# Fitting a nanobody to a helix of ribonuclease VapC

An isoleucine sits in the middle of this site on ribonuclease VapC, a hydrophobic side chain sharing a helix with a glutamate and an aspartate. All structures and outcomes here are computed: a structure prediction model's assessment of the interface decides each comparison, and nothing is measured in an assay.

Target: MERSLLDTDVYSEILRSKNPKIVERSDIYRAQFDRFTLSTVTVVELVSGLQRLQRNARIEALLDALDAEEVLPIDLDSATIAGRIHGDLVRTGRTIGHADPMIAAVAIRYALTLVTGNTQHFQRIVDLGYPLRLDDWRS

Starting nanobody: QLQLVESGGGLVQAGGSLRLSCTASGSTRLMGWFRQGPGKEREFVAVIVTSSGNTYYVDSVKGRFTISRDNAKNTLYLQMNSLKSEDTAVYYCAASPSDPRDRKFYWGKGTRVTVSS

Predicted starting complex, target first:
């Protein structure tokens, strides 16, 4: 397996431990690389979902779990890449969620394979010529 | 708490063979072998998924090493053939327990393999 950045949907599935394919692939990945790698965009999305439900204790438990993981920030280089991706998508009449260009940019910035269940959404970024590699642990 | 006990390490000449064993104290979801060479980080060698029997290997050992498991003895094996000097390392057994809520890897103490020229 390659070093990978996990999209929010994949990390959520790992935490739920309900999909046997994702559990198996996550076990193999952790055996090989020790820690999962996430972006701070995923942290925003997870905390937002819990805050909407006022689940403060769950937010604290999530942050404790994330201490064991690698969490990569949106730095200036990542933000620049994200802005170029978003601008290209708008110019070509293609719209994706606000988070997707940022997640893709972190994967590109750190040369990580992006693991997601939404590969068709991210394929549009690949089609624009960005050096983004995709993987899907559900298949 | 899984307990893992490795055996079978030793000194062997290049081109030779060695078989490592590891006994687990409880049920596992995944078992594997890792190694740490002199001055190197620990690296993945091979894993086997307990339920499916699916195996995964690092590229450098494909075709030379075979991971297998004896369910009745709860024992993991690594058959190492065509050994090279770069295979010299401490080999660690590792496992994930059957409970998917326990996502930790548990580790044996390791067994040393030395491949001489």

Numbering is sequential along each chain, with no antibody scheme. Residues belong to the nanobody unless marked as the target's, and each step is built on and compared with the current lead.

## Around target Ile28 and Glu24

Step 1 is p.Tyr56Ala, which removes a ring resting against target Ile28. Computed binding goes up sharply, and this becomes the current lead. Ala56 only grazes the isoleucine, while Arg29 adds packing to its salt bridge with target Asp27. The tyrosine probably takes up room that the nanobody needs to settle against the helix.

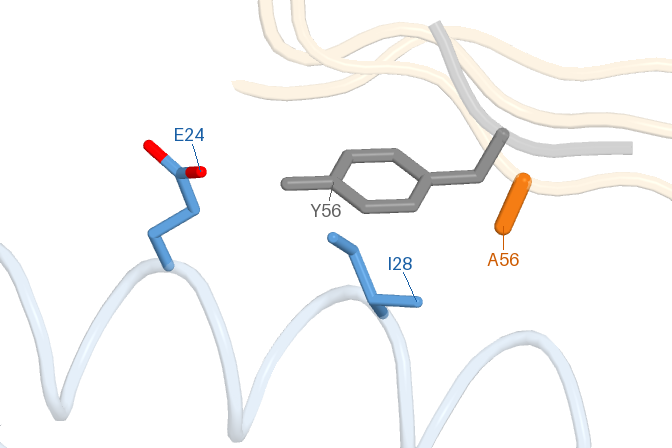
The p.Tyr56Ala swap near target Glu24 and Ile28, with the old side chain gray, the new one orange and target residues blue. These views use one predicted model apiece and draw its polar contacts as dashes; the text counts only contacts that most of the models share.

Step 2, p.Val49Asn, replaces a valine touching target Glu24 and Ile28. It comes out behind in the prediction, so valine stays. Asn49 still meets the glutamate but loses the isoleucine, plausibly because a polar amide is a poor partner for that hydrocarbon surface.

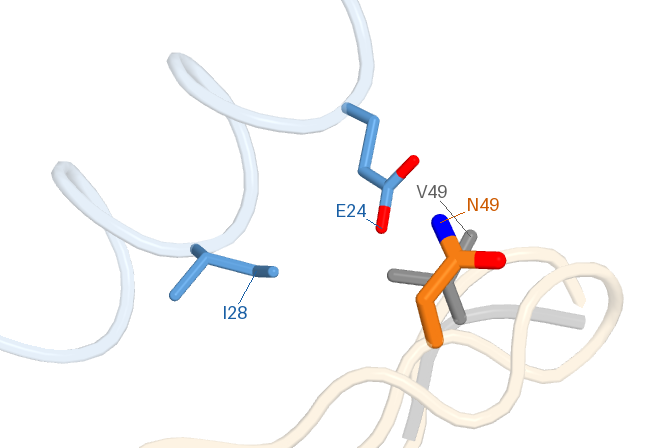
The p.Val49Asn swap beside target Glu24 and Ile28.

Step 3, p.Val47Met, changes another valine lying against target Ile28. The variant is far less likely to bind, by the model, and is dropped. It has no reliable placement on the target, so contacts cannot explain the result, though a longer side chain may simply not fit.

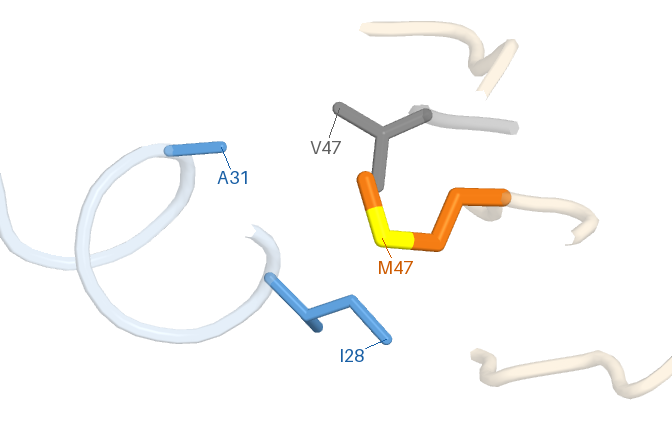
The p.Val47Met swap with target Ile28 and Ala31.

## The loop facing target Asp27

Step 4 is p.Leu30Phe, at a leucine that leans on target Asp27. The modelled interaction gets much weaker, and leucine is kept. Phe30 still reaches the aspartate, but Arg29 loses its packing there, suggesting that the rigid ring disturbs its neighbor.

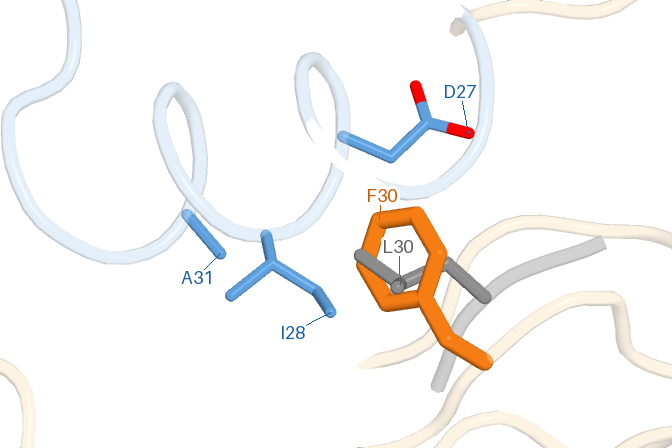
The p.Leu30Phe swap beside target Asp27, Ile28 and Ala31.

Step 5, p.Arg29Ser/p.Leu30Phe, changes two residues in contact with target Asp27, including its salt-bridge partner. The pair falls far behind in the prediction and is discarded. The model finds no convincing complex. Since Phe30 is already costly alone, the serine's share is unknown.

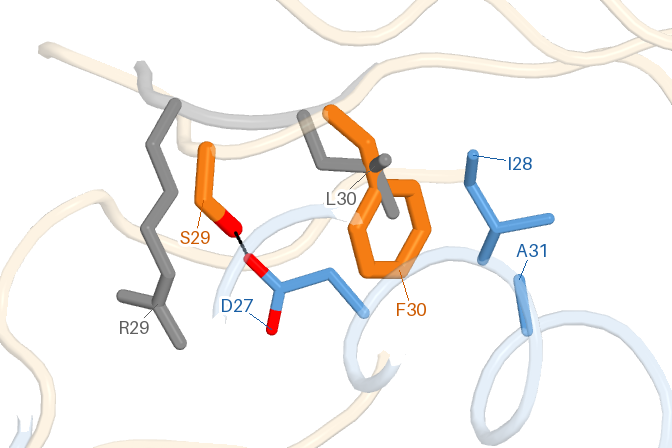
The p.Arg29Ser/p.Leu30Phe swaps with target Asp27, Ile28 and Ala31.

## Along the helix, from target Glu24 to Gln32

Step 6 is p.Ser52Trp/p.Ala56Leu. Ser52 hydrogen-bonds to target Glu24, and Ala56 lightly brushes target Ile28. Computed binding goes down steeply, leaving the current lead in place. No dependable binding geometry emerges. Losing the serine hydroxyl, or adding bulk at either position, could be responsible.

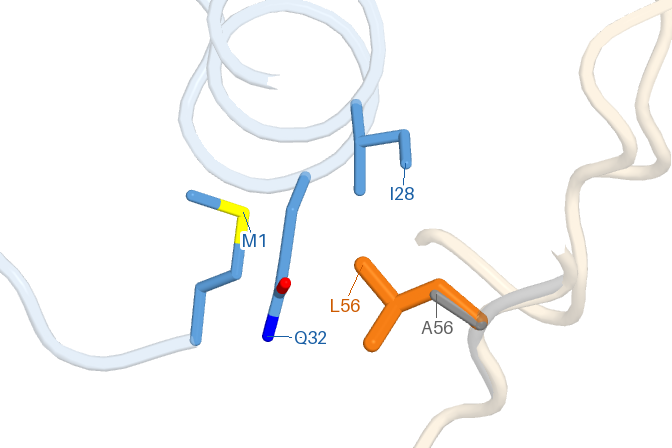
The p.Ala56Leu swap, laid onto the earlier design's pose, near target Met1, Ile28 and Gln32.

Step 7, p.Val49Thr/p.Ser96Lys, changes the valine against target Glu24 and Ile28 and a serine with no consistent target contact. The modelled interaction gets stronger, and both swaps carry forward.

Thr49 keeps both of valine's contacts and adds a hydrogen bond to target Glu24, as its similar shape and hydroxyl allow. Lys96 forms a salt bridge with target Asp27, though it also approaches the positive target Arg30. Elsewhere, Arg103 gains hydrogen bonds to target Ser17 and the target Leu15 backbone, while Arg29 and Val47 lose some packing. Better pairing with the two acids is a likely explanation, but neither swap is tested alone.

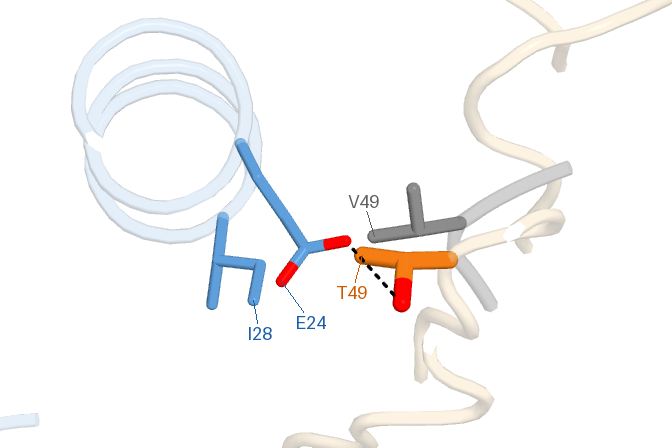
The p.Val49Thr swap beside target Glu24 and Ile28.

Step 8 is p.Arg29Tyr/p.Thr49Ala. Arg29 holds a salt bridge with target Asp27, while Thr49 hydrogen-bonds to target Glu24 and touches target Ile28. The variant comes out ahead in the prediction and becomes the current lead.

Tyr29 both hydrogen-bonds to the aspartate and lies against it, and Ala49 keeps only packing with the glutamate. Tyr57 gains a backbone hydrogen bond with target Gln32, and Lys96 is no longer close to target Arg30. Phe34 loses its contact with target Ala31, and Arg103 its bond to target Leu15. The nanobody may be seated better overall, through either swap or both.

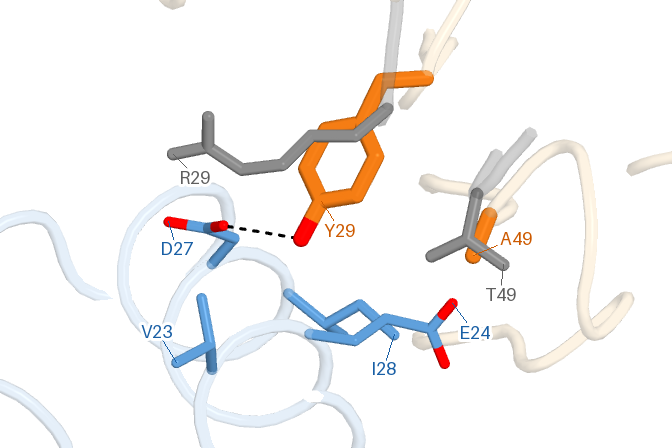
The p.Arg29Tyr/p.Thr49Ala swaps with target Val23, Glu24, Asp27 and Ile28.

Step 9, p.Ala49Arg/p.Asn54His, alters two partners of target Glu24: the alanine touches it and the asparagine hydrogen-bonds to it. This design is much less likely to bind, by the model, and is set aside. Its position on the target is uncertain. Arginine complements glutamate in charge but may be too large here, and histidine may not reproduce the asparagine's bond.

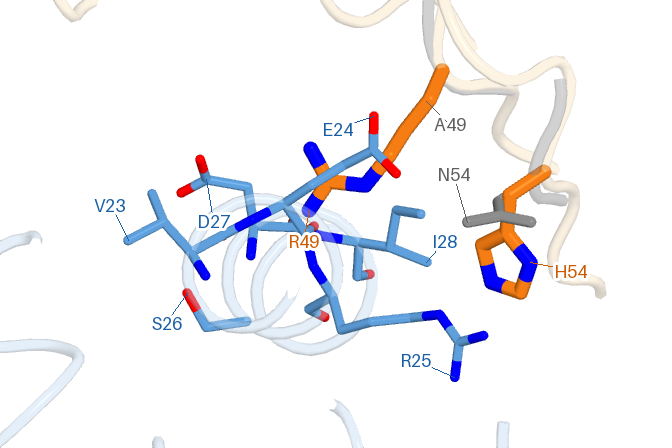
The p.Ala49Arg/p.Asn54His swaps, laid onto the earlier design's pose, along target Val23 through Ile28.

Step 10, p.Tyr29Arg/p.Ala56Tyr, restores two starting residues. Beforehand, Tyr29 contacts and hydrogen-bonds to target Asp27, and Ala56 skims target Met1, Ile28 and Gln32. Computed binding goes down, so neither swap is kept.

Arg29 regains its salt bridge, Tyr56 presses on target Met1 and Ile28, and several contacts appear elsewhere, but the backbone bond between Tyr57 and target Gln32 disappears. Extra contacts evidently need not mean a better fit. Step 1 makes bulk at position 56 a suspect, without clearing Arg29.

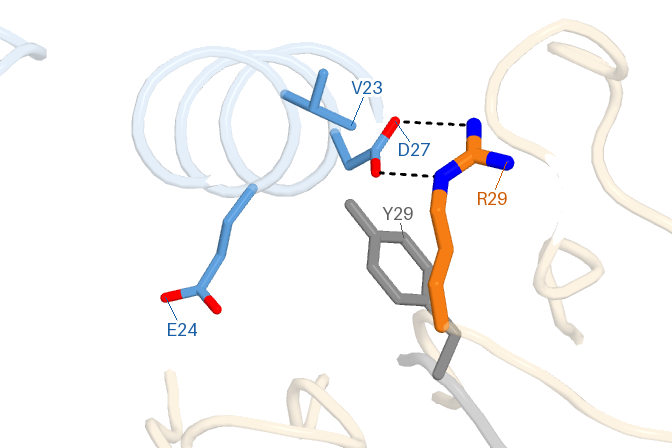
The p.Tyr29Arg swap near target Val23, Glu24 and Asp27.

## The two acids and their surroundings

Step 11 is p.Leu30Tyr/p.Arg103Gly. Leu30 rests on target Asp27, which Arg103 only just reaches. The modelled interaction gets far weaker, and the current lead stands. There is no trustworthy complex to inspect. A ring at position 30 echoes step 4, although glycine could also loosen the loop carrying position 103.

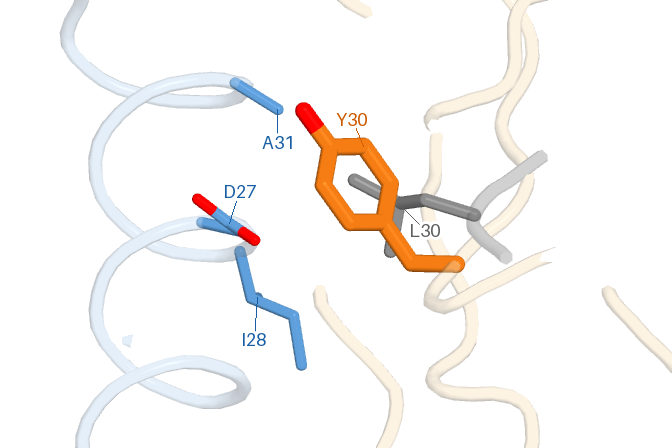
The p.Leu30Tyr swap with target Asp27, Ile28 and Ala31.

Step 12, p.Ser52Leu/p.Lys96Glu, replaces the serine bonded to target Glu24 and a lysine now in only marginal contact with target Asp27. It comes out far behind in the prediction and is dropped. The model cannot place it with confidence. Leucine's side chain cannot hydrogen-bond, and glutamate brings negative charge toward an acidic patch, so either could account for the loss.

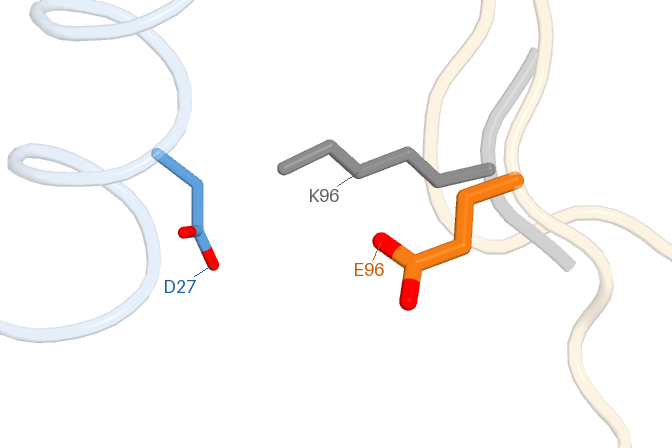
The p.Lys96Glu swap, laid onto the earlier design's pose, beside target Asp27.

Step 13 is p.Ser52Ala/p.Ala56Asp, changing the same partner of target Glu24 and the alanine that skims target Met1, Ile28 and Gln32. Computed binding goes down a long way, and the pair is rejected. No clear docking arrangement remains. The missing hydroxyl may matter, as may the cost of stripping water from a carboxylate beside hydrophobic residues.

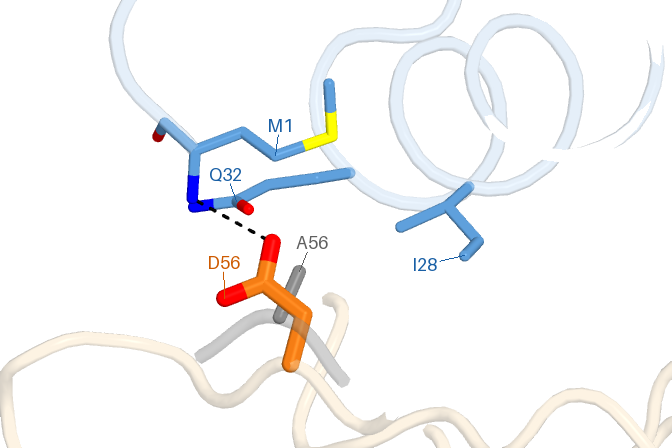
The p.Ala56Asp swap near target Met1, Ile28 and Gln32.

Step 14, p.Tyr29Leu/p.Asn54Gln, replaces hydrogen-bond partners of target Asp27 and Glu24, respectively. The variant is less likely to bind, by the model, and is not kept. Leu29 makes no lasting contact, Gln54 lies against target Ile28 instead, and Tyr57 loses its backbone bond with target Gln32. Giving up hydrogen bonds along the helix probably outweighs the new packing.

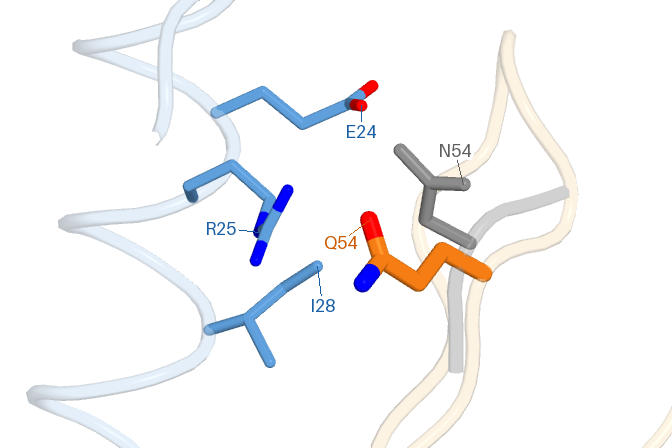
The p.Asn54Gln swap with target Glu24, Arg25 and Ile28.

Step 15 is p.Tyr29Thr/p.Val47Tyr. Tyr29 engages target Asp27, while Val47 sits at the edge of contact with target Ile28 and Ala31. The modelled interaction gets much weaker, so the current lead is unchanged.

The nanobody shifts. Tyr47 hydrogen-bonds to target Glu24 and also lies against target Arg25 and Ile28, but Thr29 finds no stable partner. Leu30 moves from target Asp27 to target Glu24 and Ile28, and Phe44 leaves target Ala31 and Gln32. The new ring seems to make its contacts at the expense of the wider interface, consistent with step 3, though losing Tyr29 may contribute.

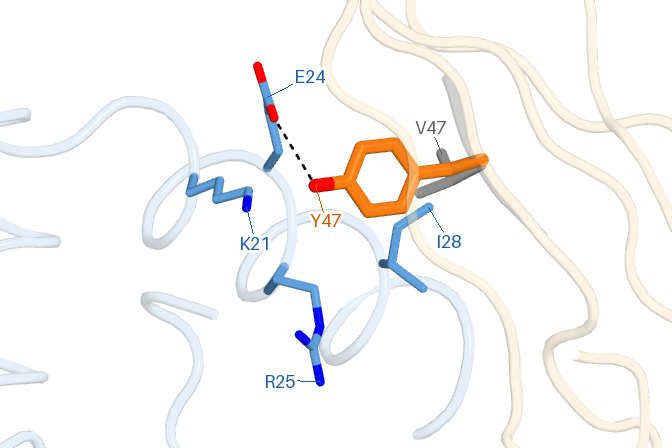
The p.Val47Tyr swap, with the old binder laid onto the new pose, near target Lys21, Glu24, Arg25 and Ile28.

## The whole interface

The best design overall comes from step 8. It differs from the start by p.Arg29Tyr/p.Val49Ala/p.Tyr56Ala/p.Ser96Lys and comes out far ahead of it in the prediction, with a confidently modelled interface.

Final nanobody: QLQLVESGGGLVQAGGSLRLSCTASGSTYLMGWFRQGPGKEREFVAVIATSSGNTAYVDSVKGRFTISRDNAKNTLYLQMNSLKSEDTAVYYCAAKPSDPRDRKFYWGKGTRVTVSS

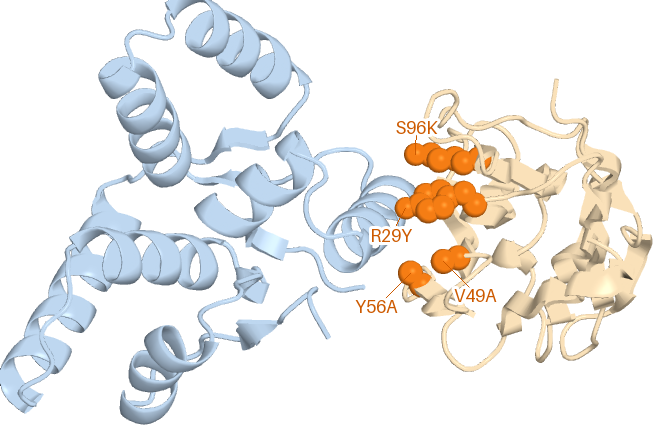
The whole final complex, with the target pale blue, the nanobody pale orange and side chains that differ from the start as orange spheres.

The predictions favor hydrogen-bond donors for the target's two acids: Tyr29 for target Asp27, with Leu30 packed alongside, and Ser52 and Asn54 for target Glu24. The evidence for those donors comes from paired swaps, so their individual value is uncertain. Farther along the helix, Phe44 and Phe105 cover target Ala31, while Phe44 and a backbone bond from Tyr57 engage target Gln32.

The clearest preferences concern size: alanine over tyrosine at position 56, valine over methionine at 47, and leucine over phenylalanine at 30. Position 49 appears to suit compact alanine or threonine, but not asparagine, and lysine is accommodated at 96. With less certainty, the predictions argue against acids at 56 or 96 and arginine at 49. Overall, they favor keeping polar partners on the target's acids while avoiding extra bulk around target Ile28.